Scientist: The target is a PqqD family protein from Gemmatimonadota: MSDPASRSSTPKVSPDVLTAHLEGEAVLLQLETKEYYRLNETGAAIWKGLERGLDVPAIVIALTEEFDVAPEAARMEVERVLVELRERGLLEG

The starting minibinder is: QETERLTAEEAAEEMEEAAEEAAEQDPEAAEALLNAEEIAYNYSNEPVPLFYFFFLIRNGEVYLLVFFRNPDGTWTKYTVTRPLQ

Predicted complex (target, then binder):
Amino acid sequence: MSDPASRSSTPKVSPDVLTAHLEGEAVLLQLETKEYYRLNETGAAIWKGLERGLDVPAIVIALTEEFDVAPEAARMEVERVLVELRERGLLEG
Amino acid sequence: QETERLTAEEAAEEMEEAAEEAAEQDPEAAEALLNAEEIAYNYSNEPVPLFYFFFLIRNGEVYLLVFFRNPDGTWTKYTVTRPLQ
Repeated sequence: MSDPASRSSTPKVSPDVLTAHLEGEAVLLQLETKEYYRLNETGAAIWKGLERGLDVPAIVIALTEEFDVAPEAARMEVERVLVELRERGLLEG
Repeated sequence: QETERLTAEEAAEEMEEAAEEAAEQDPEAAEALLNAEEIAYNYSNEPVPLFYFFFLIRNGEVYLLVFFRNPDGTWTKYTVTRPLQ
């Protein structure tokens, strides 16, 4: 019943995505859809954490260290961004 | 990923060449467009810088070219490549 991936809490970037890192921001190209996405500094930090294999709690910690944000707010934003990334085919599985 | 700083004139020339090549490969992708969908913005409301993006295929490789205008009026070109697969 439960999603095994949620138990691991380590979402992975899709192999179909090319990433350009731009001074703390990022541009993503999904090769299957040919859609471009840009991530501001917050989104790019989340994406970088995913590329490094960090789980959600580790990404939240990274955000609180880089930005002036409470952990609960950072966690909510990470979860929202992950939903958006999944909806657009930017995450694996 | 490769990074190269360009004068405005060099960037305009390279973007024009990339746009022509992209249009040759896919006529409906002729415009180097600014319309990347923004996914995350919650901790900063600063304006998003102007970017031009090109997707090209050269010698069996995929190229993503991104041209970013710097505050001083120069441009930075980012090149990401991957084998076509």

Where do they meet?

Colleague: The binder's strands cover a hydrophobic patch around target Leu18, Leu22, Val27, Leu29 and Tyr36. A binder loop follows the target strand bearing Arg38 toward the neighboring helices. All structures and binding outcomes here are predictions, and none is measured.

Scientist: What happens to binding with binder phenylalanine 53 to alanine?

Colleague: It likely goes up, making this the baseline. On the second strand, phenylalanine touches target Val27 and Tyr36, while alanine reaches only Tyr36. Binder Phe68 now meets target Leu22, so removing bulk may let the sheet settle better.

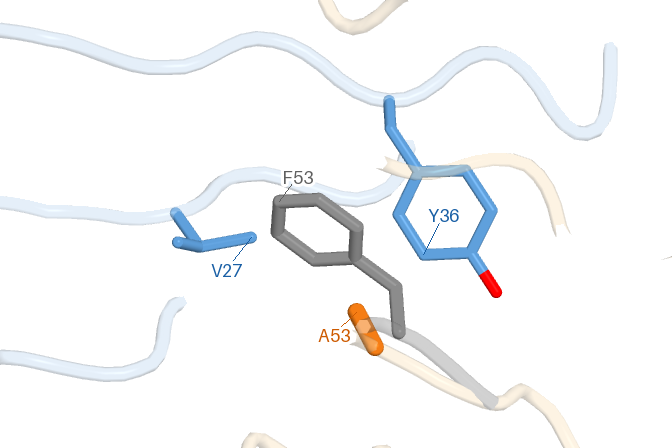
Phenylalanine 53 to alanine beside target Val27 and Tyr36, with the old side chain gray, the new orange and target residues blue. Throughout, dashed lines are the polar contacts of just the one model drawn; the text goes by what most predictions agree on, which may be fewer bonds.

Scientist: Before I order glutamate 37 to aspartate, does it hurt binding?

Colleague: No, it's predicted to be essentially neutral. This loop residue trades a salt bridge with target Arg88 for proximity to negatively charged target Glu35. Its backbone hydrogen bond to target Arg38 survives, which may matter more. Glutamate stays.

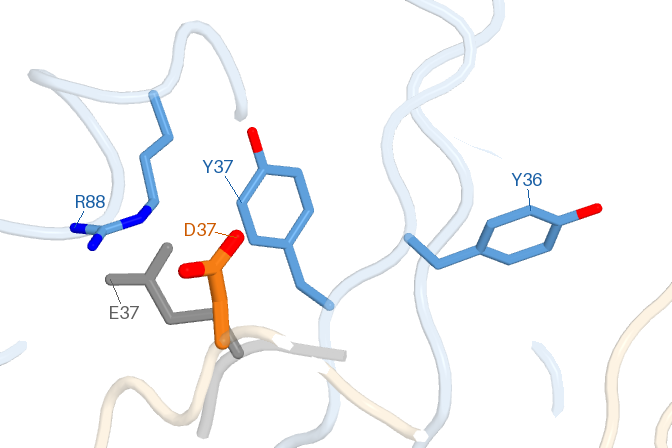
Glutamate 37 to aspartate near target Tyr36, Tyr37 and Arg88.

Scientist: Does glutamate 38 to serine, with valine 66 to lysine, improve on the baseline?

Colleague: No, predicted binding declines sharply, so neither is kept. Beforehand, binder Glu38 grazes target Arg38 from the loop, and third-strand Val66 rests against target Leu22 and Val27. The variant can't be placed reliably. Burying lysine's charge could be costly, but either edit may contribute.

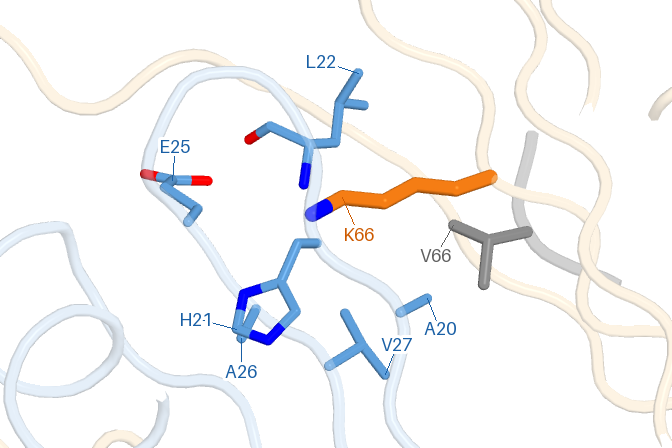
Valine 66 to lysine near target Ala20, Leu22 and Val27.

Scientist: Is phenylalanine 55 to tryptophan likely to harm binding?

Colleague: No, it's likely neutral. This second-strand position still touches target Leu29 and Lys34, but loses target Leu31 and a backbone hydrogen bond to target Tyr36. The larger ring apparently adds nothing, and isn't kept.

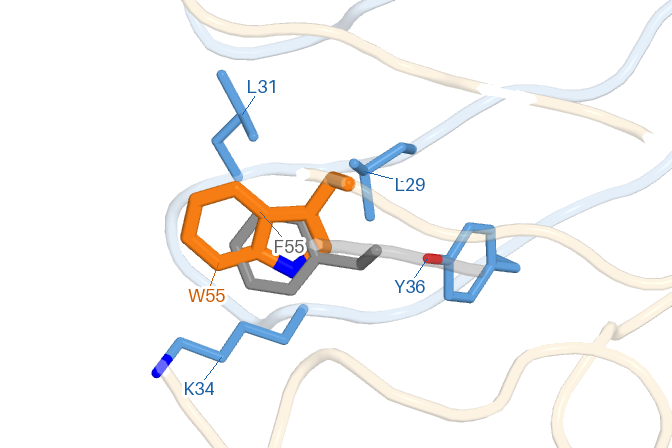
Phenylalanine 55 to tryptophan among target Leu29, Leu31, Lys34 and Tyr36.

Scientist: In what direction, if any, would phenylalanine 51 to leucine move binding?

Colleague: Upward in the predictions, and leucine joins the baseline. Both residues contact target Val27 and Arg38 from the second strand. The smaller one may help its neighbors fit: binder Pro49 gains a backbone hydrogen bond to target Arg38, and binder Leu64 reaches target Tyr36.

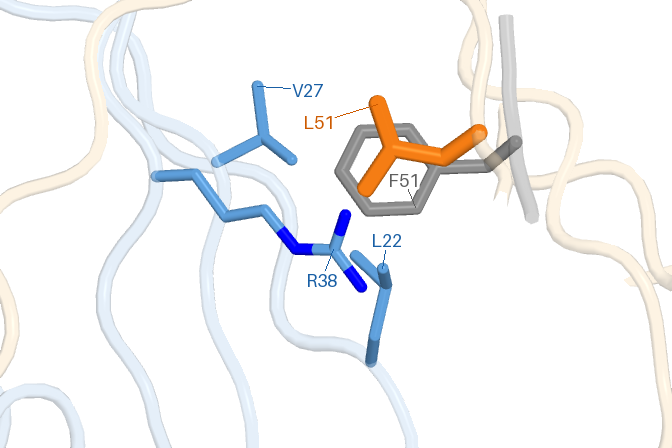
Phenylalanine 51 to leucine near target Leu22, Val27 and Arg38.

Scientist: With valine 66 to tyrosine, would the complex be more or less stable?

Colleague: Far less stable, as modelled, so valine stays. No dependable arrangement emerges to show new contacts. Valine's place against target Leu22 and Val27 may be too cramped for a ring.

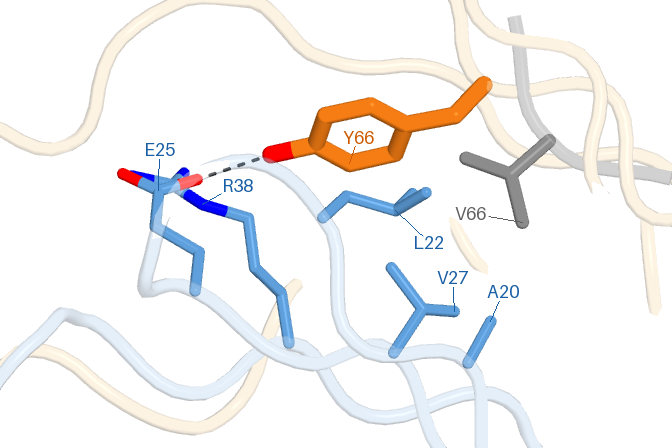
Valine 66 to tyrosine near target Ala20, Leu22 and Val27.

Scientist: What happens to binding with alanine 40 to glycine?

Colleague: It likely goes up, and glycine is carried forward. Alanine only brushes target Asn40 and Arg80, whereas glycine's backbone hydrogen-bonds to that asparagine. Binder Glu38 also gains contact with it and a salt bridge to target Arg38, though it approaches the like-charged target Glu25. Glycine's flexibility may let the loop lie closer.

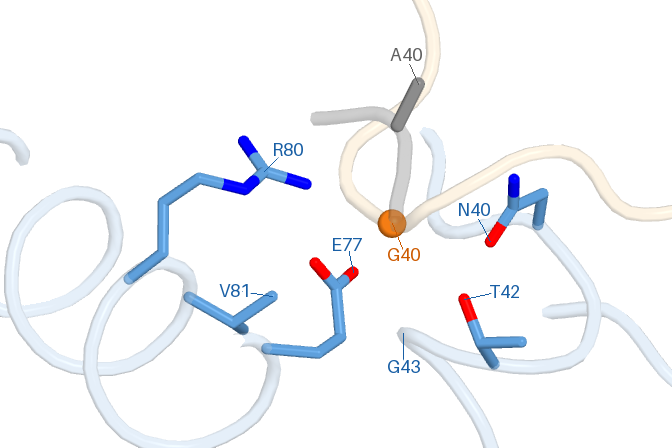
Alanine 40 to glycine near target Asn40, Thr42 and Arg80.

Scientist: Before I order valine 48 to arginine with phenylalanine 55 to arginine, does the pair hurt binding?

Colleague: No, it's predicted to help, and both enter the baseline. In the loop, position 48 goes from skimming target Arg38 to skimming target Asn40 and Glu41 too. Binder Arg55 preserves the backbone bond to target Tyr36 and contact with target Leu29 and Lys34, despite lysine's matching charge. Binder Glu38 swaps its salt bridge for a hydrogen bond to target Asn40. Neither edit can be credited alone.

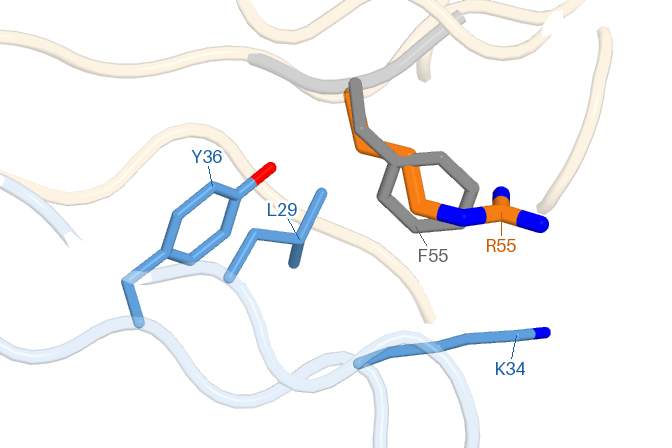
Phenylalanine 55 to arginine beside target Leu29, Lys34 and Tyr36.

Scientist: Does arginine 48 to lysine improve binding over that baseline?

Colleague: No, predicted binding is on a par, so arginine stays. Lysine lightly touches the same residues plus target Glu25. Either positive side chain seems acceptable at this fringe.

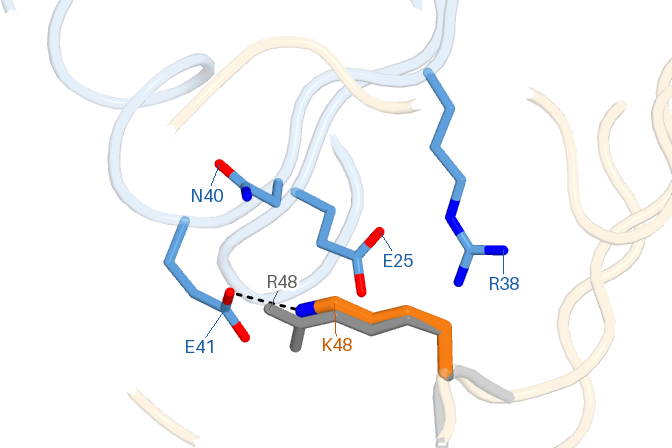
Arginine 48 to lysine near target Glu25, Arg38, Asn40 and Glu41.

Scientist: Is aspartate 26 to glutamine likely to be harmful?

Colleague: No, likely neutral, and aspartate remains. This loop residue's salt bridge to target Lys34 fades to a glancing contact. Binder Glu37 gains one with target Arg88, which might compensate.

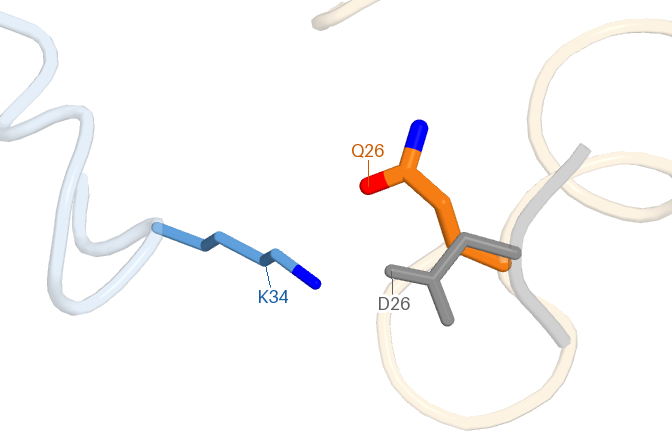
Aspartate 26 to glutamine beside target Lys34.

Scientist: Which way, if any, would glutamate 38 to lysine plus leucine 64 to isoleucine move binding?

Colleague: Steeply downward, by prediction, so both are dropped. Lysine lacks glutamate's hydrogen bond to target Asn40, and binder Ile39 and Gly40 lose their backbone bonds to it too. On the third strand, isoleucine retains target Leu18 and Leu29 but loses target Ala20 and Tyr36. Either disturbance could be responsible.

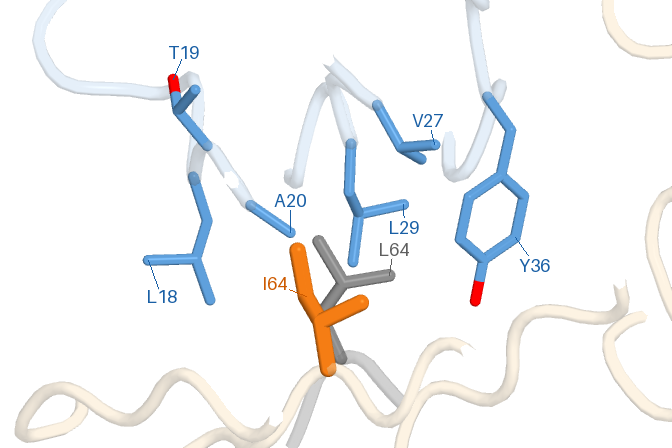
Leucine 64 to isoleucine among target Leu18, Ala20, Leu29 and Tyr36.

Scientist: If valine 66 to tyrosine went into the current baseline, would the complex be more or less stable?

Colleague: Much less stable in the model, so it's set aside. Tyrosine keeps target Val27 and reaches target Ala20 and Tyr36, but gives up target Leu22. The ring may force a poorer fit despite its added contacts.

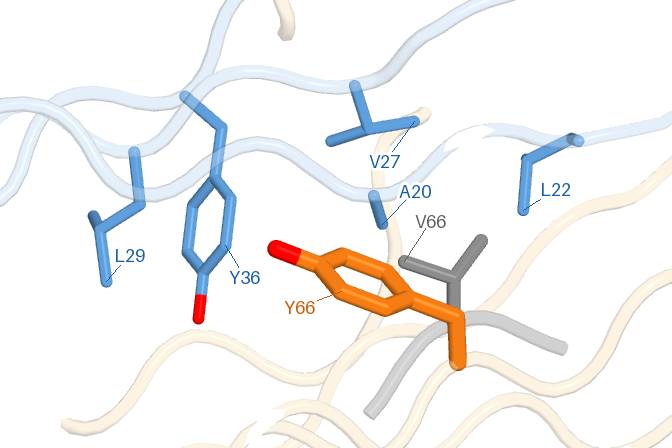
Valine 66 to tyrosine among target Ala20, Leu22, Val27 and Tyr36.

Scientist: What happens to binding with valine 66 to tryptophan?

Colleague: It likely goes far down, and valine stays. Tryptophan makes the same exchange, losing target Leu22 for target Ala20 and Tyr36. That suggests compact size matters here as well as hydrophobicity.

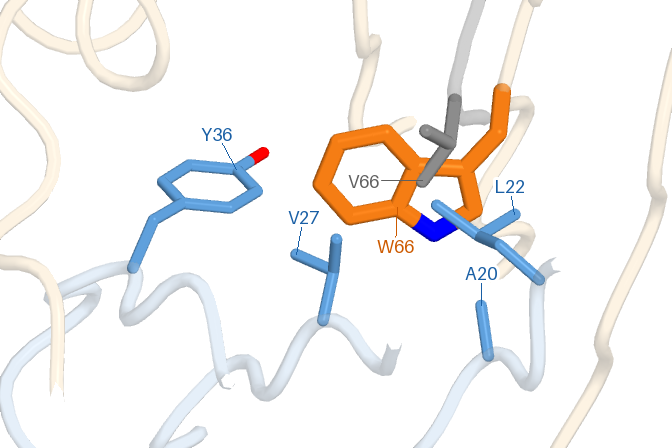
Valine 66 to tryptophan among target Ala20, Leu22, Val27 and Tyr36.

Scientist: Before I order arginine 55 to lysine, does it hurt binding?

Colleague: No, it's expected to be neutral, and arginine remains. Lysine keeps target Leu29 and the backbone bond to target Tyr36. It loses both packing and possible repulsion with target Lys34, changes that may cancel.

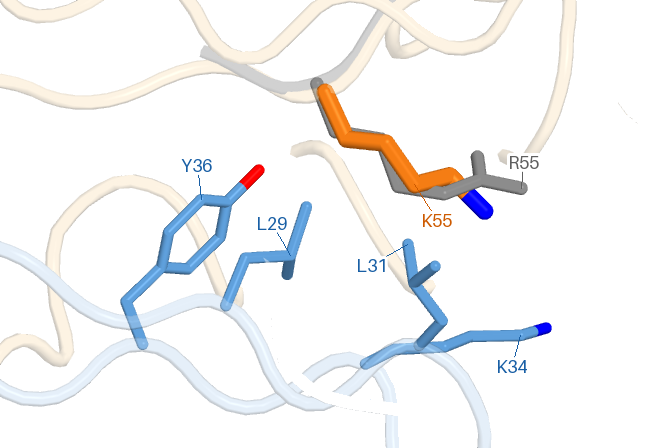
Arginine 55 to lysine near target Leu29, Lys34 and Tyr36.

Scientist: Does glutamine 1 to arginine improve on the baseline?

Colleague: No, computed binding is comparable, so glutamine stays. The binder's first residue stops packing against target Ala20 and His21 but still hydrogen-bonds to the histidine's backbone. That packing appears dispensable.

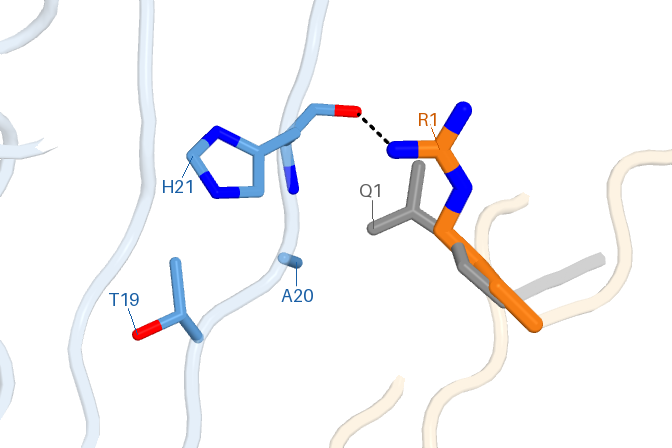
Glutamine 1 to arginine near target Thr19, Ala20 and His21.

Scientist: Is arginine 55 to isoleucine likely to harm binding?

Colleague: Yes, it's likely harmful, and isn't kept. Isoleucine retains target Leu29 and the backbone bond, and leans on target Tyr36 instead of Lys34. Lysine loses that same contact without penalty, so the loss alone doesn't explain it. Branching close to the backbone may fit poorly.

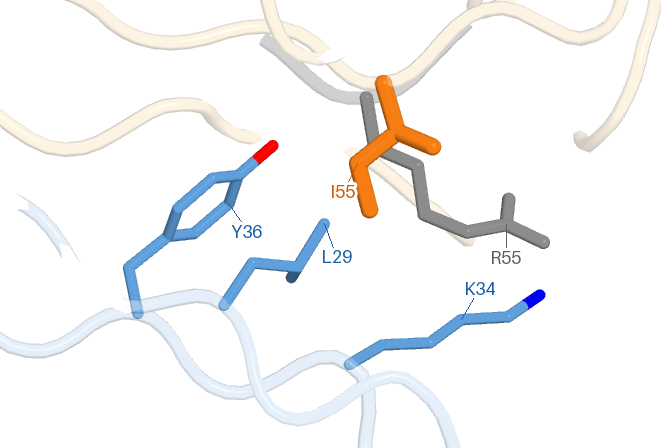
Arginine 55 to isoleucine beside target Leu29, Lys34 and Tyr36.

Scientist: In what direction, if any, would glutamine 1 to threonine move binding?

Colleague: It's predicted to stay put, leaving the baseline unchanged. Threonine just grazes target Thr19, losing glutamine's packing and its hydrogen bond to target His21. Even that bond seems to contribute little.

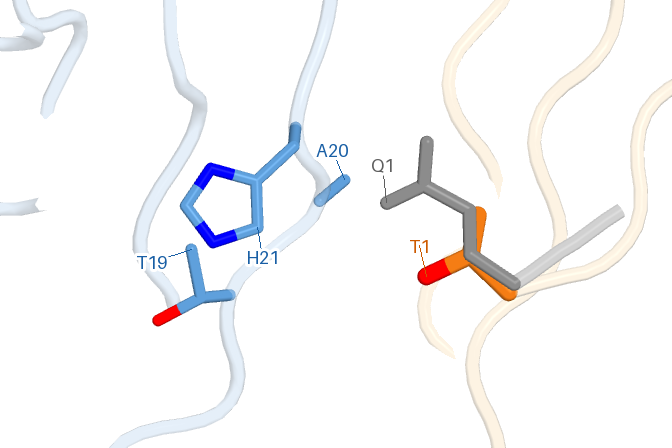
Glutamine 1 to threonine near target Thr19, Ala20 and His21.

Scientist: With glutamate 38 to leucine, would the complex be more or less stable?

Colleague: Far less stable, by prediction, so glutamate stays. The binder's placement becomes too uncertain to assign contacts. Leucine's side chain can't replace glutamate's hydrogen bond to target Asn40, which may help anchor the loop.

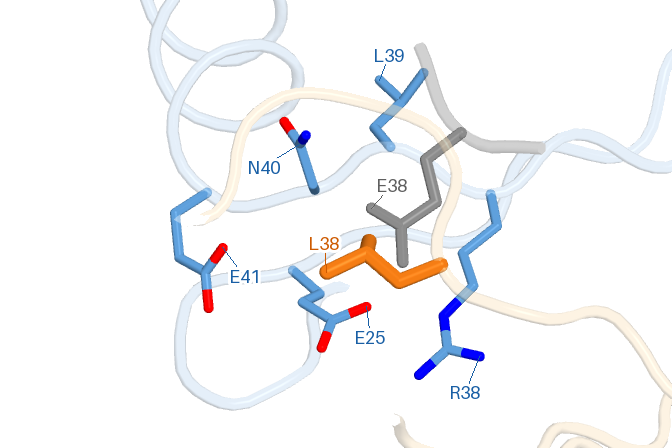
Glutamate 38 to leucine, overlaid on the baseline's pose, near target Glu25, Arg38 and Asn40.

Scientist: Which design ranks highest overall?

Colleague: The one combining phenylalanine 53 to alanine, phenylalanine 51 to leucine, alanine 40 to glycine, valine 48 to arginine and phenylalanine 55 to arginine. It's predicted to bind far better than the start: QETERLTAEEAAEEMEEAAEEAAEQDPEAAEALLNAEEIGYNYSNEPRPLLYAFRLIRNGEVYLLVFFRNPDGTWTKYTVTRPLQ

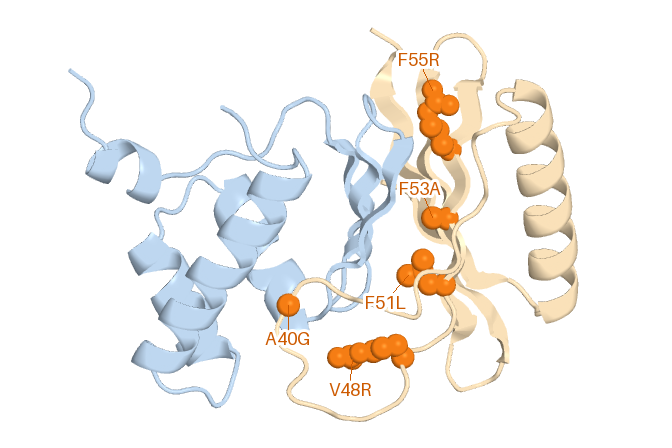
The whole final complex, with the target pale blue, the binder pale orange and side chains that differ from the start as orange spheres.

Scientist: What does this target want from a binder?

Colleague: The predictions favor modestly sized nonpolar side chains over the target's hydrophobic patch: binder Leu51, Ala53 and Val66, each better than the aromatic alternatives. Binder Leu64 also covers that patch, though no edit isolates its contribution.

In the binder's loop, they favor Glu38 and flexible Gly40, both hydrogen-bonded to target Asn40, with Ile39 pairing along the target's backbone. Binder position 55 suits a long arginine or lysine lying against target Leu29, while positions 1, 26, 37 and 48 tolerate the polar swaps discussed. Avoid isoleucine at 55 and, above all, large rings at 66 or leucine in place of Glu38.